The starting design is an antibody Fv modelled against a DUF2969 domain-containing protein from Lactobacillaceae. Its heavy chain lies along a target strand and the neighbouring helix, while its light chain reaches the loops near the start of that helix. All structures and outcomes described here are computed predictions, and none has been tested in the laboratory.

Target sequence: MSKKDKSISVTLNETKVNDQTVTEVLIGKQIIGQVIQNGDRYEAEMMSDNQPFAHSKSFDESLQEVLSAYHLHKG

Starting design: VH: EVQLVQSGAEVKKPGESLKISCKGSGYTSINDWMGWVRQMPGKGLEWMGIILMGHDAIRYSPSFQGQVTISADKSITTAYLQWSSLKASDTAMYYCARSLKGRTKFYWGQGTLVTVSS VL: DIVMTQTPLSSPVTLGQPASISCRSSQSLLESTGDNRLSWLQQRPGQPPRLLIYDASNRFSGVPDRFSGSGAGTDFTLKISRVEAEDVGVYYCMQTNRLSSTFGGGTKVEIK

Predicted complex (target, then binder):
């Protein structure tokens, strides 16, 4: 089985950085974006930018912003 | 009406591989979550992991990370649960659960009984 | 993971009498939207789980109004105002605040 047949799996990991809950979005071991809980909101950030580009009071909405942005970049 | 139809019961031996399925009605949307739940004989419910089918984004529960593979084919609104090498302790009822609007209202499949014995 | 502690383990009830089931979470289930991400499930003998209550207090379609949910934050209650024979089964609370959901240990409701 070629490595190409195994290459596309997006996984989600939850961690804490400086007392903030961070949900990392990964392809393999590479983090491509994250959702950071900042007070009463969730911020979406692409690792290519290292800056928030969206936020929401809903975790699921912020996660979908990262996922949608990733798919648009990859096409 | 949301309907979930799981694949039929399985009788397997330790070391064998297995892939079971859960097919939902309608088309997959970006908000379509599909979770997998184990219920060991006489025990409670255990969350195994969840997939956001529109994005193929997966979160495994820590105790199931590396033990199973969750996947989906969104073109047929189907999620899968896979073992590369079954153990006797994998004997359980496996349920899928689907939520179409975030992770709020989960609809449950009928279950797939997996029996693993020597 | 968020630990869900459910009491009692067993609730034998006389037909027509009320039942009350408690669920406590190790962390707040309140999301910034104002929603408490807590569901109640019913599992009748030999059947799959069935959704009764979502977001702590909202009755799912087709669920009788004798079932009600209440609570917020870390402390939640399911009440059955008048237990009927068809209510026999195991009841679970389920948090969906995190992507890794967790369940309470279950409460068996049975007719005595």

Residues are numbered sequentially along each chain. In CDR-H2, heavy-chain Ile58 pairs its backbone with target Val10 and Leu12, and heavy-chain His55 rests on target Leu67 and His71. CDR-H1 meets target Leu63 and Gln64, and CDR-H3 forms a salt bridge with target Asp60. CDR-L1 lies against target Asp40, Tyr42, Lys57 and Ser58, while CDR-L3 covers target Leu12, Glu14 and Phe59. Each trial edits the best design so far, called the parent sequence.

## Trial 1: heavy-chain R103Y, light-chain S32Y

It seems that heavy-chain R103Y and light-chain S32Y, placed in the starting design, are highly unfavorable to predicted binding. The variant has no reliable pose. In the parent sequence, heavy-chain Arg103 supplies the salt bridge to target Asp60, and light-chain Ser32 fits against target Asp40 and Lys57. Either the lost charge or the added bulk could be responsible. Neither edit is kept.

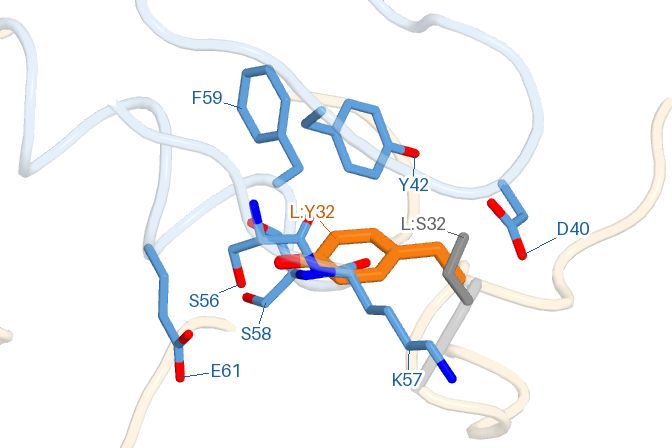
Light-chain S32Y laid onto the earlier pose near target Asp40, Tyr42 and Lys57, with the old side chain gray, the new one orange and target residues blue. Throughout, dashed lines are the polar contacts of just the one model drawn; a bond that most other predictions lack is treated as absent in the text.

## Trial 2: light-chain S32G

The predicted binding outcome for light-chain S32G, compared with the parent sequence, is a gain. Serine hydrogen-bonds to the backbone of target Asp40, whereas glycine pairs its own backbone with that of target Lys57. Light-chain Glu31 also settles against target Ser58. Removing the side chain probably lets CDR-L1 approach these loops more closely. The edit is carried forward.

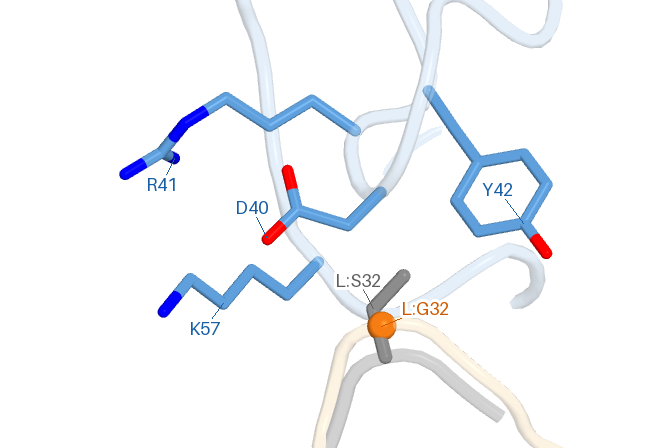
Light-chain S32G beside target Asp40, Arg41, Tyr42 and Lys57.

## Trial 3: heavy-chain G102R, light-chain G32H

Due to heavy-chain G102R and light-chain G32H, the modelled interaction is severely undermined. The CDR-H3 glycine only grazes target Asp60, and the CDR-L1 glycine bonds to the backbone of target Lys57. Large side chains may crowd these sites or alter the loops' shapes, but no dependable pose emerges to show how. Both glycines stay.

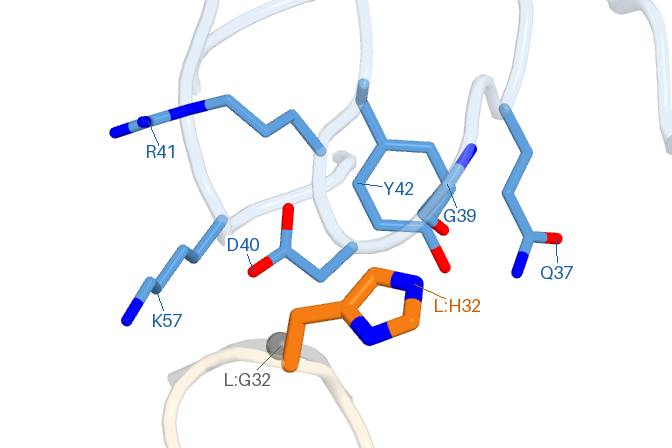
Light-chain G32H beside target Asp40, Tyr42 and Lys57.

## Trial 4: heavy-chain D56T and A57F

With heavy-chain D56T and A57F, predicted affinity for the target decreases sharply. In the parent CDR-H2, Asp56 hydrogen-bonds to target Ser9 and Val10, and Ala57 nestles among target Val10, Leu12 and Leu67. The variant cannot be placed with confidence. Phenylalanine may overfill a hydrophobic space suited to a methyl group, although threonine could also contribute. The pair is dropped.

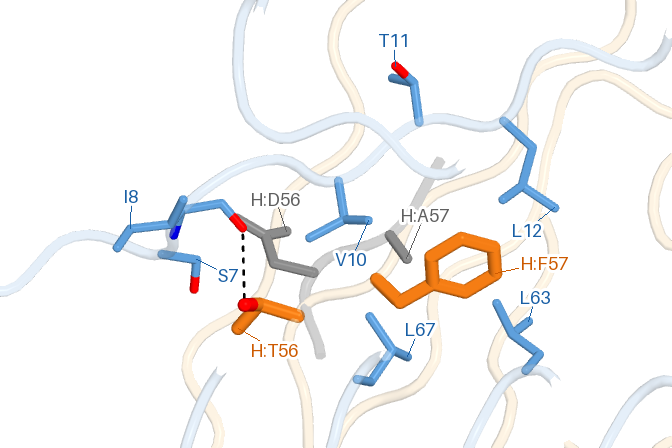
Heavy-chain D56T and A57F near target Val10, Leu12 and Leu67.

## Trial 5: heavy-chain L52F, light-chain L99F

Heavy-chain L52F and light-chain L99F together seem strongly unfavorable to predicted binding. Heavy-chain Leu52 in CDR-H2 only brushes target Gln64 and Leu67. Light-chain Leu99 in CDR-L3 lies against target Leu12 and Phe59, and its backbone bonds to target Glu14. Rigid rings may fit poorly despite being hydrophobic, though the variant's pose is too uncertain to tell. Both leucines remain.

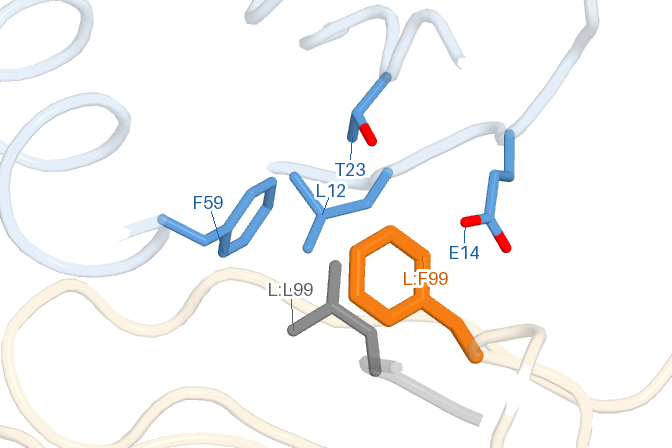
Light-chain L99F among target Leu12, Glu14, Thr23 and Phe59.

## Trial 6: light-chain G32L and L99V

Against the parent sequence, the computed outcome for light-chain G32L and L99V is a loss. The new leucine spreads over target Gln37, Asp40, Arg41, Tyr42 and Lys57 but lacks glycine's backbone bond. Valine retains target Glu14 and Phe59 while losing target Leu12, and heavy-chain Asp56 loses its hydrogen bond to target Ser9. The extra packing apparently fails to repay these changes, and neither edit is kept.

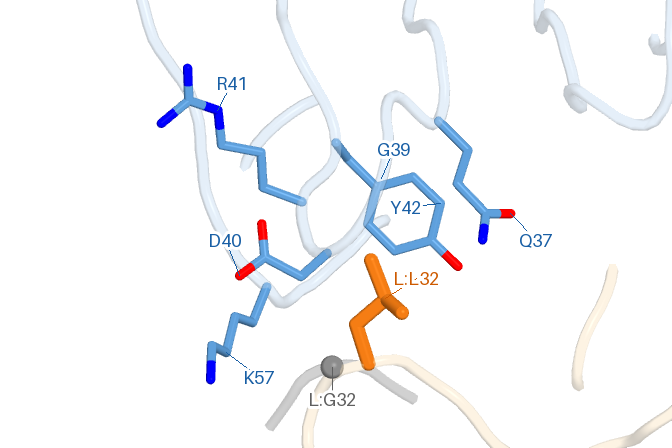
Light-chain G32L beside target Gln37, Asp40, Tyr42 and Lys57.

## Trial 7: heavy-chain A57L, light-chain L99F

Heavy-chain A57L and light-chain L99F greatly undermine the predicted interaction. Both original residues touch target Leu12, so the edits add bulk around one hydrophobic patch. No trustworthy pose results. Overcrowding is a plausible cause, but it cannot be assigned to either edit alone. The parent sequence stands.

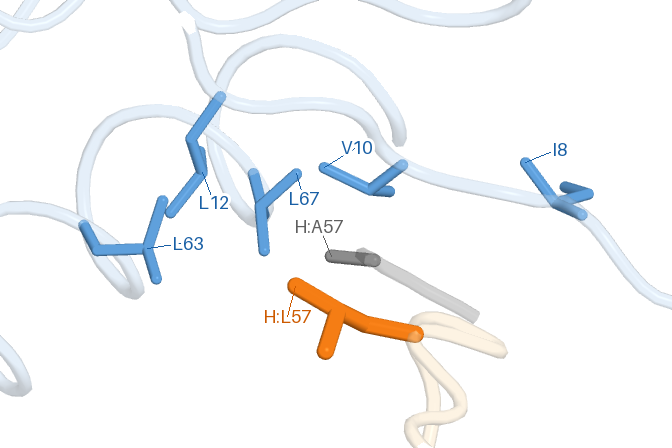
Heavy-chain A57L near target Val10, Leu12, Leu63 and Leu67.

## Trial 8: heavy-chain W33K, light-chain T33D

The variant with heavy-chain W33K and light-chain T33D roughly maintains its predicted affinity. In CDR-H1, tryptophan's packing against target Leu63 gives way to a lysine salt bridge with target Asp60. In CDR-L1, threonine's hold on target Lys57 and Ser58 becomes a faint aspartate contact with target Asp40. The pose shifts, costing CDR-H1 its hydrogen bonds to target Gln64 while heavy-chain His55 gains one to target Asp60. Gains and losses appear to cancel, and the edits are not adopted.

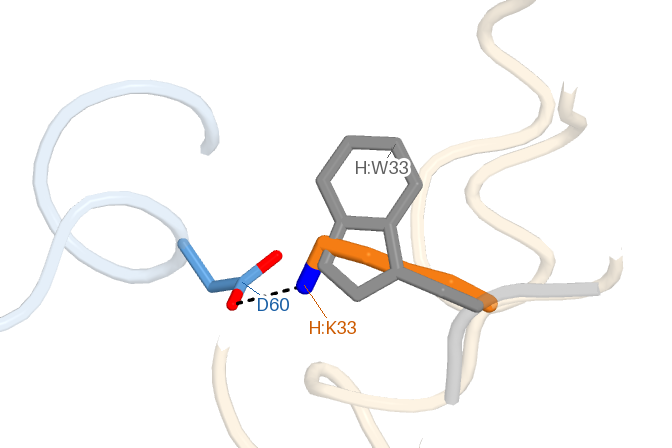
Heavy-chain W33K beside target Asp60, with the old binder laid onto the new pose.

## Trial 9: light-chain E31Y

It seems that light-chain E31Y is very unfavorable to modelled binding. Glutamate lies against target Tyr42 and Ser58 and hydrogen-bonds to the backbone of target Phe59. Tyrosine bonds to the backbone of target Phe59 and Asp60 but gives up the earlier packing, and heavy-chain Asp56, Arg59 and Arg103 lose hydrogen bonds. A carboxylate probably suits this site because the first turn of a helix exposes backbone NH groups. Glutamate is retained.

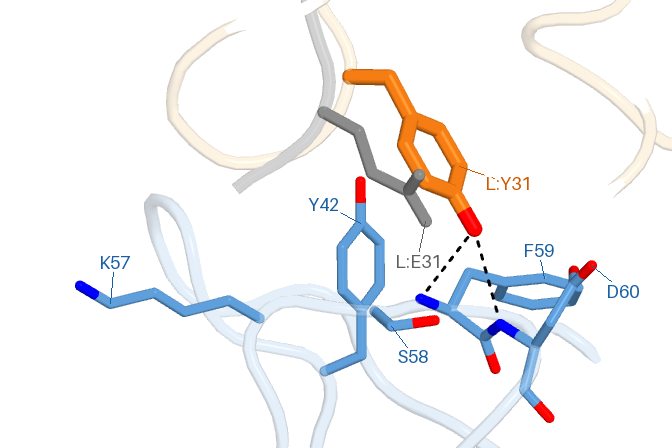
Light-chain E31Y beside target Tyr42, Ser58, Phe59 and Asp60.

## Trial 10: heavy-chain D56N, light-chain N97L

The predicted outcome for heavy-chain D56N with light-chain N97L is a gain over the parent sequence. Asparagine keeps the backbone pairing with target Val10 and bonds to the backbone of target Ile8, where aspartate engages target Ser9. In CDR-L3, a residue with no steady target contact becomes a leucine that skims target Tyr42. Light-chain Gly32 loses its bond to target Lys57, so the contacts do not clearly explain the gain. Both edits are carried forward.

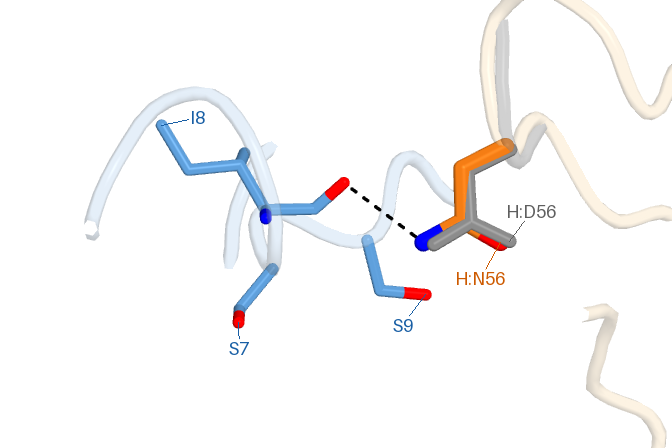
Heavy-chain D56N beside target Ser7, Ile8 and Ser9.

## Trial 11: heavy-chain R59K, light-chain L99I

Due to heavy-chain R59K and light-chain L99I, the computed interaction is badly undermined. In CDR-H2, lysine still touches target Leu12 but lacks arginine's hydrogen bonds to that residue's backbone and to target Asn13. Isoleucine still meets target Leu12 and Phe59 but loses the backbone bond to target Glu14. These conservative edits appear to shed polar contacts without improving the packing, and both are discarded.

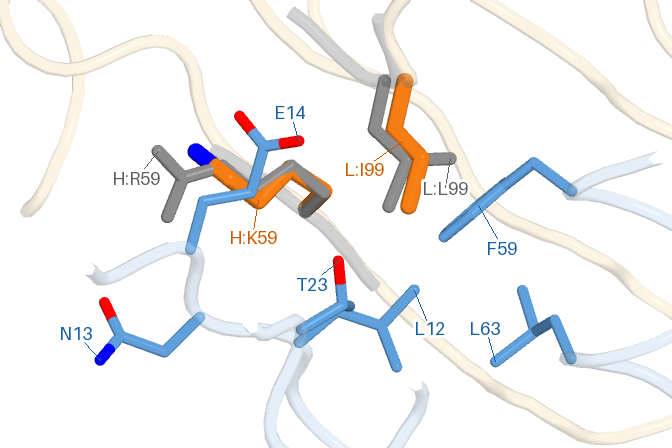
Heavy-chain R59K and light-chain L99I near target Leu12, Asn13, Glu14 and Phe59.

## Trial 12: heavy-chain N56T, light-chain G32S

Predicted affinity falls steeply with heavy-chain N56T and light-chain G32S. Threonine preserves the pairing with target Val10 but trades the bond to target Ile8 for contact with target Ser9. Serine presses on target Asp40 and Lys57, which glycine only brushes. Reversing the favorable edit of trial 2 probably accounts for some of the loss, while threonine's share is unknown. The parent sequence is unchanged.

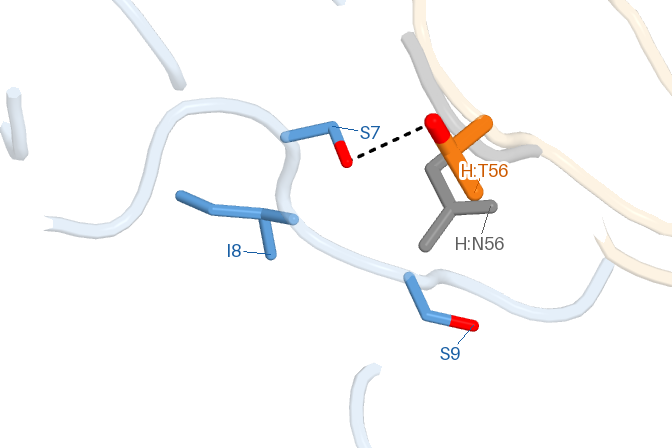
Heavy-chain N56T beside target Ser7, Ile8 and Ser9.

## Trial 13: heavy-chain L52D and A57L

Placed in the parent sequence, heavy-chain L52D and A57L appear highly unfavorable to predicted binding. The variant finds no convincing pose. Aspartate puts a charge where leucine lightly meets target Gln64 and Leu67, and the new leucine enlarges the side chain facing target Val10 and Leu12. Either could disturb the seating of CDR-H2, and neither is kept.

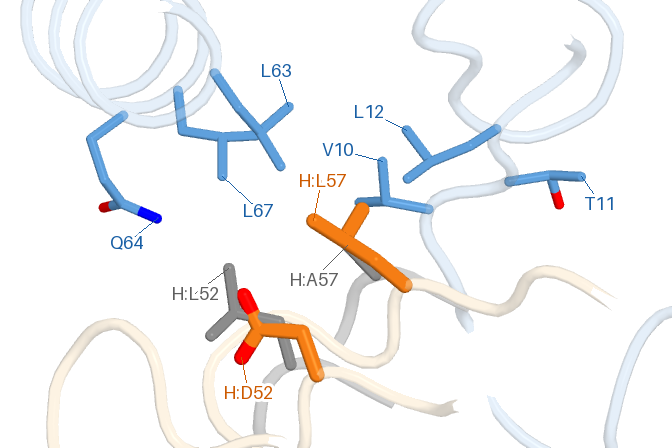
Heavy-chain L52D and A57L near target Val10, Leu12, Gln64 and Leu67.

## Trial 14: heavy-chain R59Y, light-chain L99A

For heavy-chain R59Y with light-chain L99A, the predicted binding outcome is a gain. Tyrosine rests on target Leu12 without arginine's hydrogen bonds. Alanine keeps contact with target Phe59 but releases target Leu12 and Glu14. Light-chain Glu31 gains a hydrogen bond to target Tyr42, though light-chain Asp1 comes near the like charge of target Glu14. The ring and the smaller alanine may share the space around target Leu12 better, but their effects are not separated. Both are carried forward.

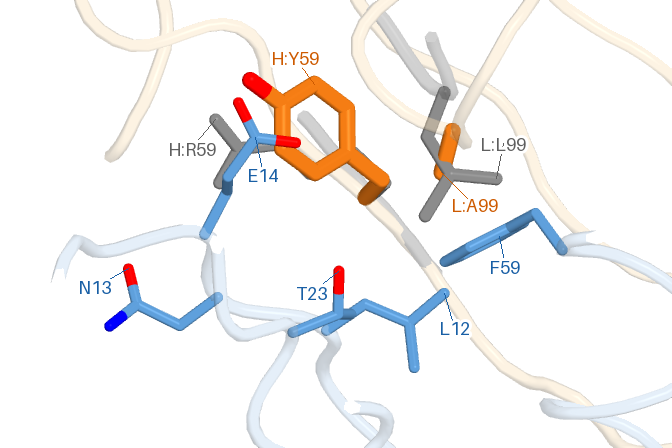
Heavy-chain R59Y and light-chain L99A near target Leu12, Glu14 and Phe59.

## Trial 15: light-chain E31L and G32A

Light-chain E31L and G32A undermine the modelled interaction. Leucine cannot reproduce glutamate's hydrogen bonds to target Tyr42 and the target Phe59 backbone, and it makes only glancing contacts. Alanine adds packing and keeps glycine's backbone bond to target Asp40, but loses the one to target Lys57. The missing polar contacts likely outweigh the packing, and the edits are set aside.

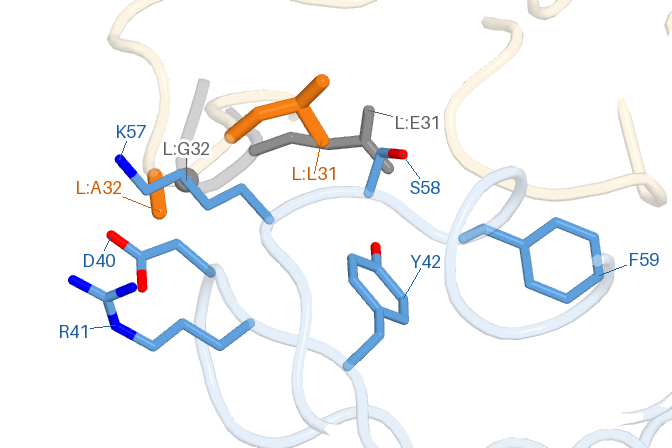
Light-chain E31L and G32A beside target Asp40, Tyr42, Lys57 and Phe59.

## Trial 16: heavy-chain N56R

The heavy-chain N56R variant's predicted affinity is about maintained. Asparagine hydrogen-bonds to target Ile8, Ser9 and Val10, whereas arginine merely grazes target Val10. Heavy-chain Ile30 also loses its backbone bond to target Gln64. The contacts do not explain why this costs so little. Asparagine stays.

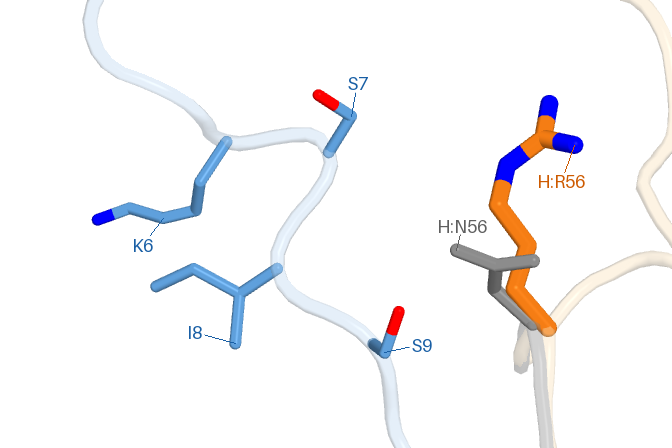
Heavy-chain N56R beside target Lys6, Ser7, Ile8 and Ser9.

## What the target asks of a binder

The best design comes from trial 14 and is predicted to bind far better than the start. It carries heavy-chain D56N and R59Y with light-chain S32G, N97L and L99A.

Final design: VH: EVQLVQSGAEVKKPGESLKISCKGSGYTSINDWMGWVRQMPGKGLEWMGIILMGHNAIYYSPSFQGQVTISADKSITTAYLQWSSLKASDTAMYYCARSLKGRTKFYWGQGTLVTVSS VL: DIVMTQTPLSSPVTLGQPASISCRSSQSLLEGTGDNRLSWLQQRPGQPPRLLIYDASNRFSGVPDRFSGSGAGTDFTLKISRVEAEDVGVYYCMQTLRASSTFGGGTKVEIK

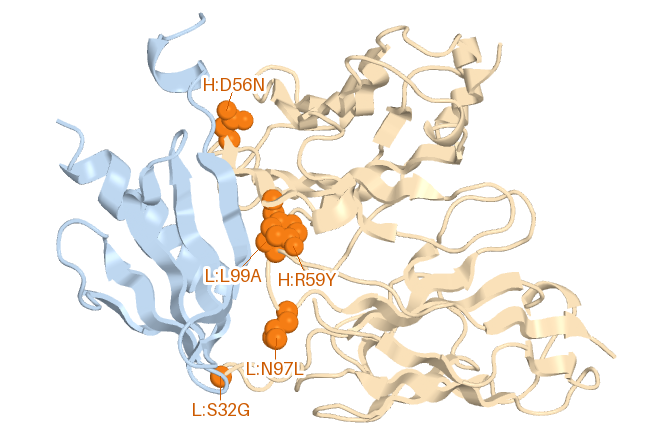
The whole final complex, with the target pale blue, the binder pale orange and side chains that differ from the start as orange spheres.

Along the target strand, the predictions favor backbone pairing from heavy-chain Ile58 to target Val10 and Leu12, with a small heavy-chain Ala57 alongside. They favor aromatic heavy-chain Tyr59 combined with small light-chain Ala99 over target Leu12 and Phe59. Heavy-chain position 56 accepts asparagine or arginine, while threonine appears only in losing pairs.

At the start of the target helix, single edits give the clearest evidence: the predictions prefer glutamate to tyrosine at light-chain position 31, and glycine to serine at position 32. The best design also has salt bridges from heavy-chain Arg103 to target Asp60 and from light-chain Arg98 to target Glu14, plus CDR-H1 hydrogen bonds to target Gln64, though none is tested alone.

The predictions argue against replacing the light-chain Glu31 carboxylate or adding bulk at light-chain position 32. On the weaker evidence of paired edits, they also disfavor large side chains at heavy-chain position 57 and phenylalanine at light-chain position 99. This target appears to reward loops that bring their backbones close, with small residues wherever the fit is tight.